Researcher: The target is a bacterial tRNA-binding domain-containing protein, with this sequence: MTYAVEVVFEIDRNGYDEAATLVAGDVGGHEFPNSGKEFIEVVNGDASPINVTIITPGLVDGQAIGDRVVVVPATDRTKIGPFPPEKYNNANGMVQFDLSAITSVTLGVFSY

The starting minibinder is: DNYYPFSGTPAEVSAELDKILTPEQRRIVDENLDPGEKALDFMLMPDGILIVRTKKRLKALDLN

In silico complex, binder last:
Amino acid sequence: MTYAVEVVFEIDRNGYDEAATLVAGDVGGHEFPNSGKEFIEVVNGDASPINVTIITPGLVDGQAIGDRVVVVPATDRTKIGPFPPEKYNNANGMVQFDLSAITSVTLGVFSY
Amino acid sequence: DNYYPFSGTPAEVSAELDKILTPEQRRIVDENLDPGEKALDFMLMPDGILIVRTKKRLKALDLN
């Protein structure tokens, strides 16, 4: 499976039309370039909660760091971030995340 | 991971902002909302940037 590459949309105090940018969740997960000033928003339109798992590729003393898991409640939305690059970036400078389910799930990646 | 997301009704979001922000920071938020616009949720970032969602917009406000 291949992580879907996401475009990062910059926002400021004037605001950005988020709804026009949200994309469907991908069963293969998503990835985005990360500078440390990014966050994601995950909108769960389903009647069951879902888990968003943010991959932590680094090792501490030869051991995997536990991944960051965030629950998005049923019929709710959650913002997740920021992602310190030293902890979350893979060798390509990307942060990768997986979704436990994709039914009625949309998301976007933003920078601030 | 020092961030603070919050959601709820517009009244609950407003009350939480009053609880966690100084009066000056709350004024910054209010100045960046259009008349009649309400915060629907937010996330306070560790560097003092507040991400606020309204019905039409997602905003990044510097509270420092």

Modeller: Every structure and outcome here is a computed estimate, and none has been measured.

Researcher: What does L58A do in the binder's fourth strand?

Modeller: It ranks better and becomes the incumbent. Leu58 packed against the target's Ile11, Glu18, Phe39 and Phe110. Alanine reaches only Ile11 and Glu18 but keeps the backbone hydrogen bond to Tyr16. A smaller side chain may let the strand settle more comfortably.

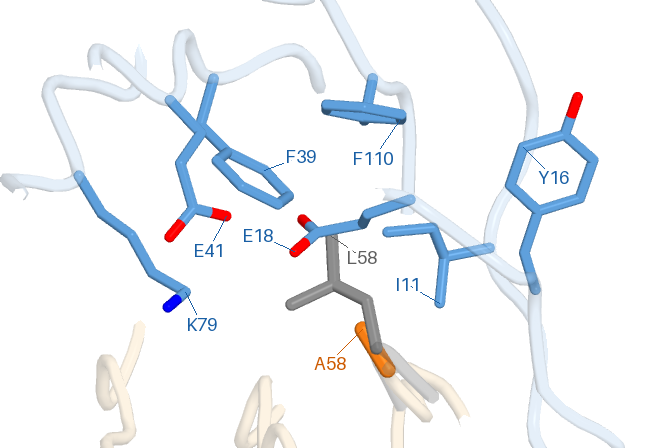
L58A near target Ile11, Tyr16, Glu18 and Phe39, with the old side chain gray, the new one orange and target residues blue. Only one of the repeated predictions is pictured each time, with dashes for its possible hydrogen bonds; some don't hold up in repeat predictions, and the text doesn't count them.

Researcher: And D41N, in the second strand?

Modeller: The modelled interface deteriorates sharply. The binder's Asp41 formed a salt bridge with target Lys79, despite lying near the negative Glu41. Asparagine removes that repulsion but offers Lys79 only a hydrogen bond, suggesting that the charge pair is worth more.

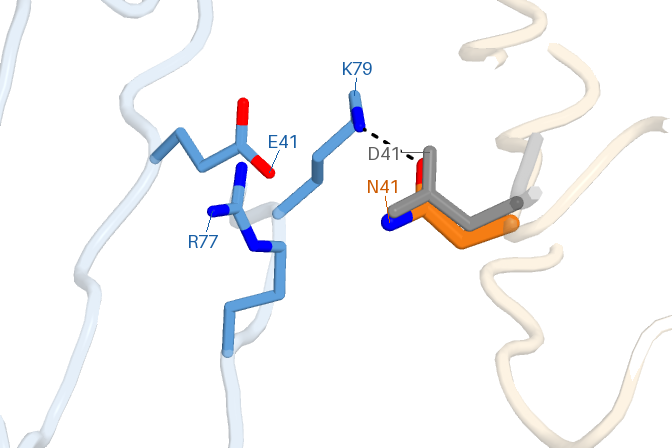
D41N beside target Glu41, Arg77 and Lys79.

Researcher: What about K56M, in a binder loop?

Modeller: It comes out behind in the prediction. Both lysine and methionine merely graze the target's Asp17. The binder's Ala58 loses contact with Ile11, but nothing at position 56 itself explains the result.

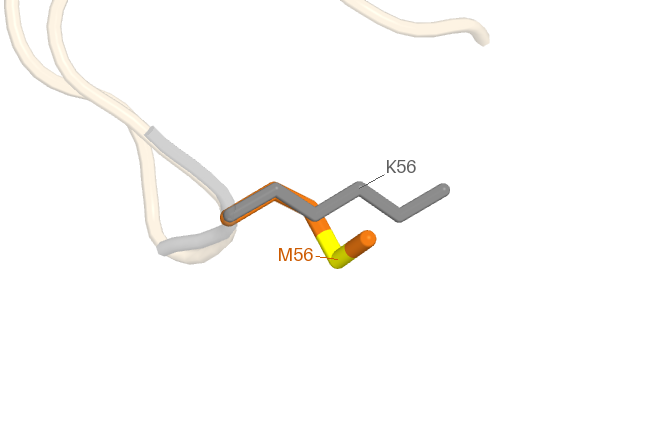
K56M, with no target residue near enough to draw.

Researcher: How does N2E/M45L fare?

Modeller: The pair ranks worse. Loop position 2 makes no lasting target contact with either residue. In the second strand, Met45 lay against the target's Phe39 and Tyr112, whereas leucine reaches only Tyr112. Methionine's length may suit this aromatic patch, though the two mutations cannot be separated.

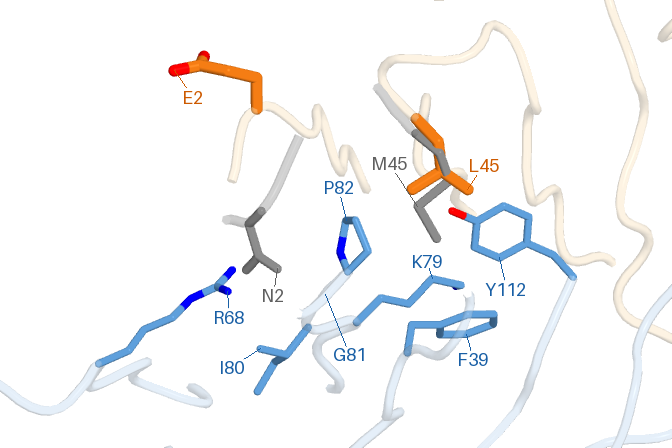
N2E/M45L, with target residues including Phe39, Pro82 and Tyr112.

Researcher: Does K59I change anything in the fourth strand?

Modeller: It is predicted to destabilize the complex. Lys59 lay along the target loop at Asn14 and Gly15. Isoleucine keeps only Gly15, and the binder's Arg57 loses its packing on Gly15 and Tyr16. This polar loop may prefer a long, charged partner.

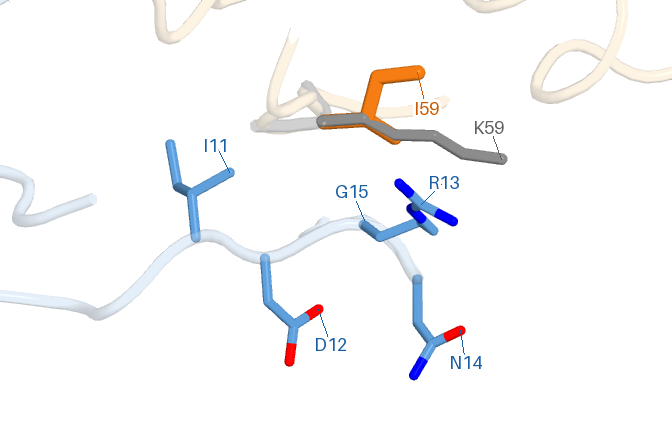
K59I beside target Arg13, Asn14 and Gly15.

Researcher: What happens with D41L?

Modeller: It falls far behind in the prediction, and no reliable binding arrangement emerges. Leucine cannot replace aspartate's salt bridge to target Lys79, and it would put a greasy group among charged residues.

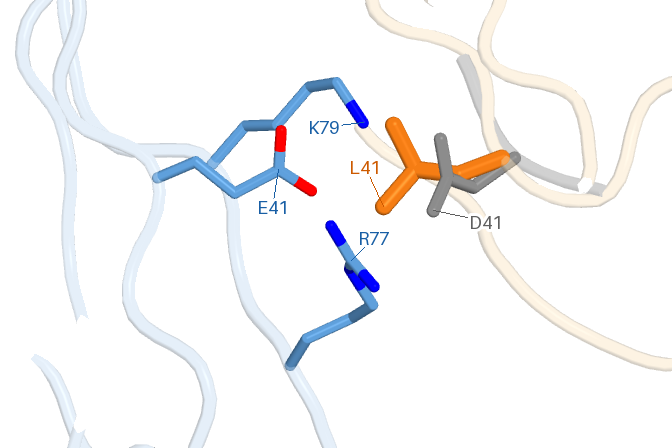
D41L laid onto the earlier design's pose, near target Glu41, Arg77 and Lys79.

Researcher: And D41R/R57L?

Modeller: That ranks far worse, with the binder's placement uncertain. Arginine at 41 would put a positive charge beside target Lys79. Leucine replaces the fourth strand's Arg57, which rested on the target's Gly15 and Tyr16. Either mutation could be responsible.

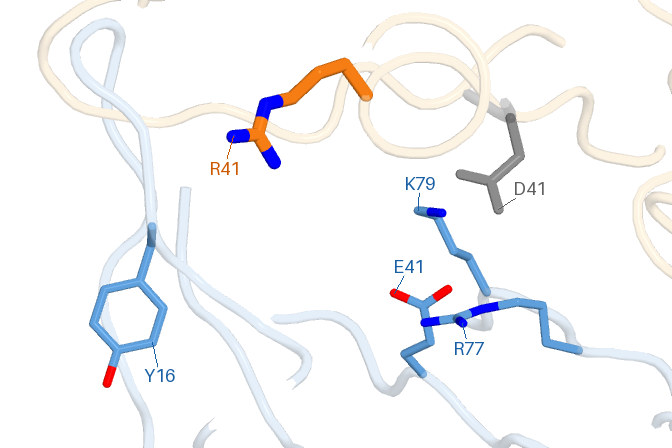
D41R laid onto the earlier design's pose, with target Tyr16, Glu41, Arg77 and Lys79.

Researcher: How about I51M, in the third strand?

Modeller: The modelled interface deteriorates. Ile51 contacted the target's Phe39 and Tyr112, and methionine trades Tyr112 for Ile11. The binder's Asp1 also loses its links to Lys87 and Tyr88. A stiffer, branched side chain may fit these rings better.

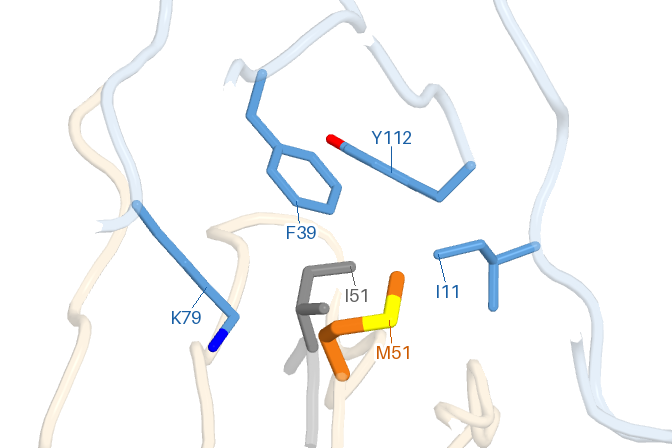
I51M among target Ile11, Phe39, Lys79 and Tyr112.

Researcher: What does D1M/D41L give?

Modeller: A large predicted destabilization, without a dependable pose. At the binder's N-terminus, Asp1 made salt bridges to target Arg68 and Lys87 and a hydrogen bond to Tyr88. Methionine lacks that charge, but D41L alone already lost the pose, so we learn little about D1M.

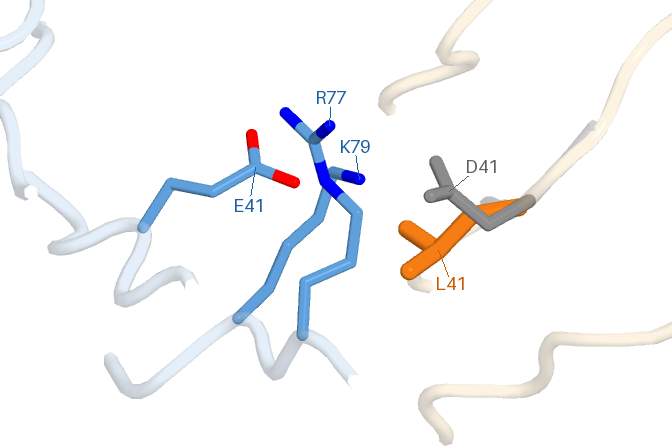
D41L laid onto the earlier design's pose, beside target Glu41, Arg77 and Lys79.

Researcher: And Y3N, in the N-terminal loop?

Modeller: This mutant comes out ahead in the prediction and is the new incumbent, carrying L58A with it. Tyr3 only brushed the target's Gly81 and Pro82. Asparagine packs against Gly81 and hydrogen-bonds to its backbone, which plausibly accounts for the gain.

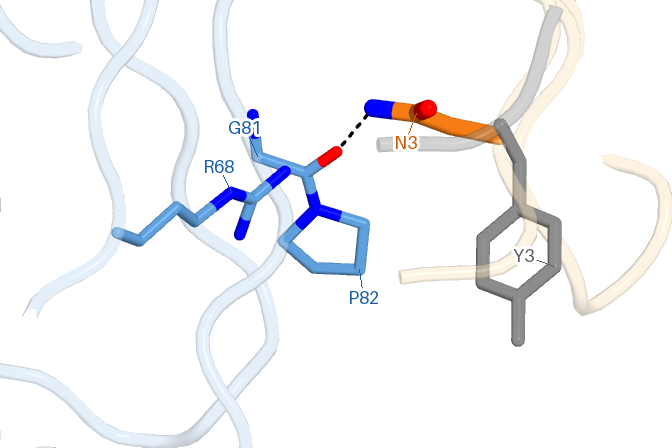
Y3N near target Arg68, Gly81 and Pro82.

Researcher: What is the effect of K59M?

Modeller: It ranks much worse. Lys59 now spans the target's Arg13, Asn14 and Gly15, while methionine touches just Gly15. As with isoleucine, the binder's Arg57 lets go of Tyr16. Length alone seems insufficient here, so lysine's charged tip may matter.

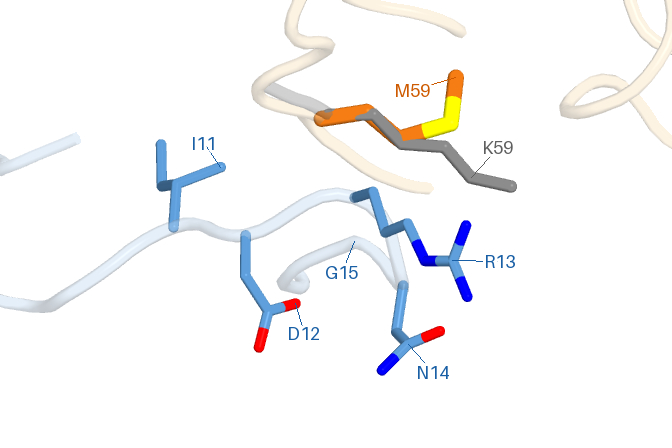
K59M alongside target Arg13, Asn14 and Gly15.

Researcher: How does P5L do in the first strand?

Modeller: The modelled interface improves, so P5L joins the incumbent. Proline hardly reached target Lys79, whereas leucine packs against it, probably along the hydrocarbon part of the side chain. Replacing proline also restores a backbone NH, which may suit a strand.

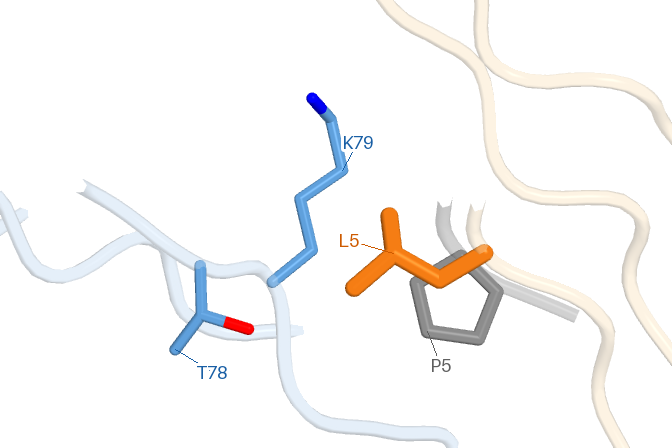
P5L next to target Thr78 and Lys79.

Researcher: What about R53T, in the third strand?

Modeller: It is predicted to destabilize the complex considerably. Arg53 formed a salt bridge with target Glu41 and lay against Arg77, despite the positive charges of Arg77 and Lys79. Threonine supplies only a hydrogen bond to Lys79, apparently a poor substitute.

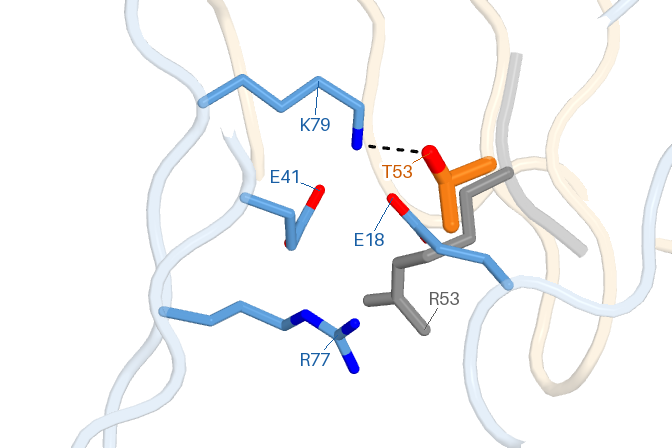
R53T with target Glu18, Glu41, Arg77 and Lys79.

Researcher: And I49T/K59M?

Modeller: The ranking is about level, and the incumbent stays. In the third strand, threonine keeps Ile49's contact with target Tyr112. Met59 again loses Arg13 and Asn14, while the binder's Met45 gains Pro82. I49T might offset the penalty K59M showed earlier, but Leu5 is also present now, so the cause is unclear.

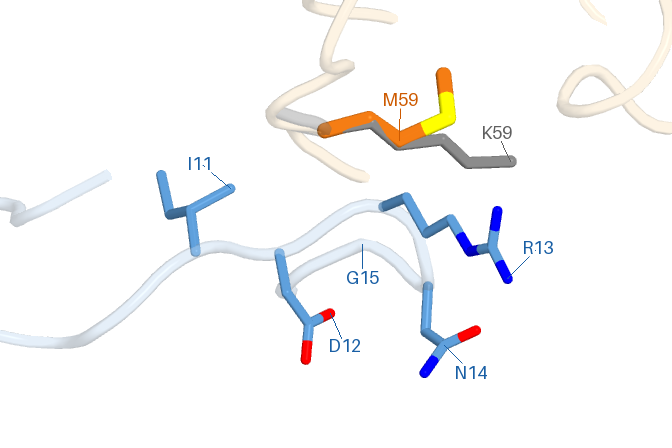
K59M near target Arg13, Asn14 and Gly15.

Researcher: What does R57I do?

Modeller: The modelled interface deteriorates badly, leaving no trustworthy pose. Arg57 covered the target's Gly15 and Tyr16. Isoleucine is shorter and cannot hydrogen-bond through its side chain, so it probably suits that loop poorly.

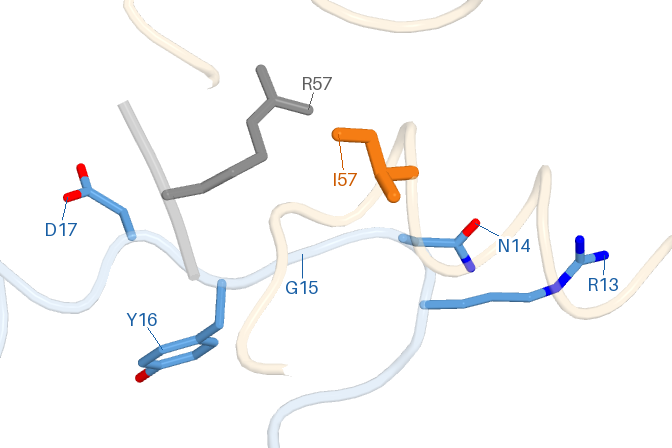
R57I laid onto the earlier design's pose, near target Asn14, Gly15 and Tyr16.

Researcher: And R53V?

Modeller: It comes out well behind in the prediction. Valine only skims the target's Glu18 and Lys79, giving up the Glu41 salt bridge and the Arg77 contact. Together with threonine, this suggests position 53 needs reach, positive charge or both.

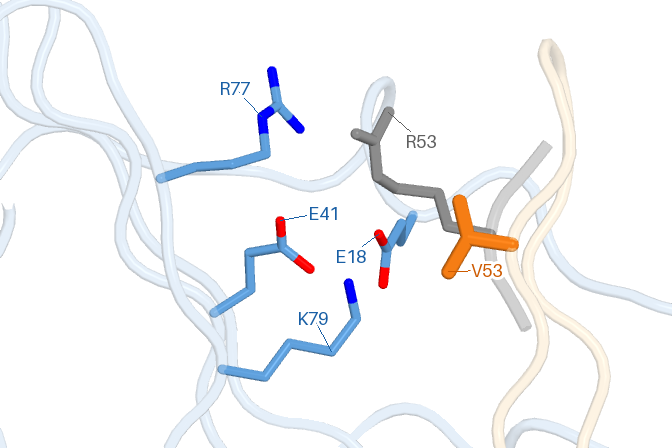
R53V with target Glu18, Glu41, Arg77 and Lys79.

Researcher: How does D1S/N3Y fare?

Modeller: It ranks better and becomes the incumbent. Serine gives up Asp1's bonds to target Arg68, Lys87 and Tyr88. The restored Tyr3 loses the Gly81 hydrogen bond and only grazes Arg68 and Gly81, while the binder's Met43 gains Gly81 and loses Phe39. These contacts do not explain the gain, and neither mutation can be credited alone.

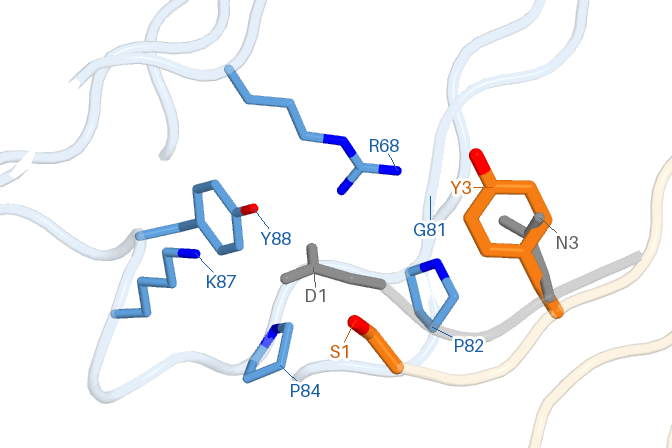
D1S/N3Y near target Arg68, Gly81, Lys87 and Tyr88.

Researcher: Which design is best overall?

Modeller: That one, which differs from the start by D1S/P5L/L58A. It ranks far better than the starting design and has a confidently predicted interface. Its sequence is: SNYYLFSGTPAEVSAELDKILTPEQRRIVDENLDPGEKALDFMLMPDGILIVRTKKRAKALDLN

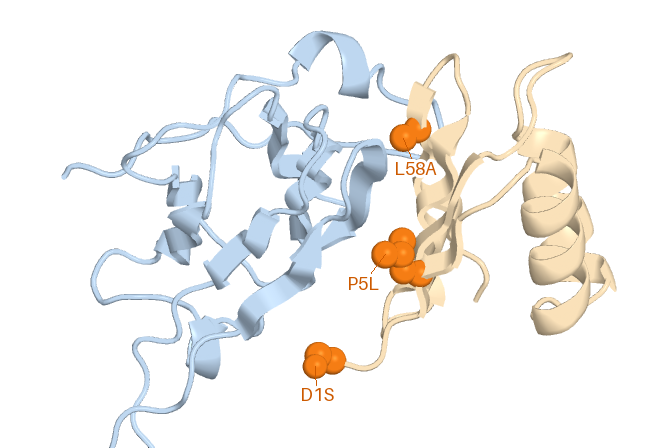
The final complex, with the target pale blue, the binder pale orange and side chains that differ from the start as orange spheres.

Researcher: So what does this target want from a binder?

Modeller: The predictions favor a fourth strand that pairs with the target's backbone, Ala58 with Tyr16 and Ala60 with Asp12 and Arg13. Position 58 does better small, flanked by the long, positive Arg57 and Lys59.

They also favor complementary charges, with binder Asp41 facing target Lys79 and binder Arg53 facing target Glu41. Hydrophobic Leu5 and Met43 rest against Lys79, while Met45, Ile49 and Ile51 cover the patch formed by Phe39 and Tyr112. The salt bridges at binder position 1 appear dispensable.

The changes to avoid, by these predictions, are removing the negative charge at 41, putting short neutral residues at 53, swapping Ile51 for methionine, and introducing hydrophobic residues at 56, 57 or, less consistently, 59.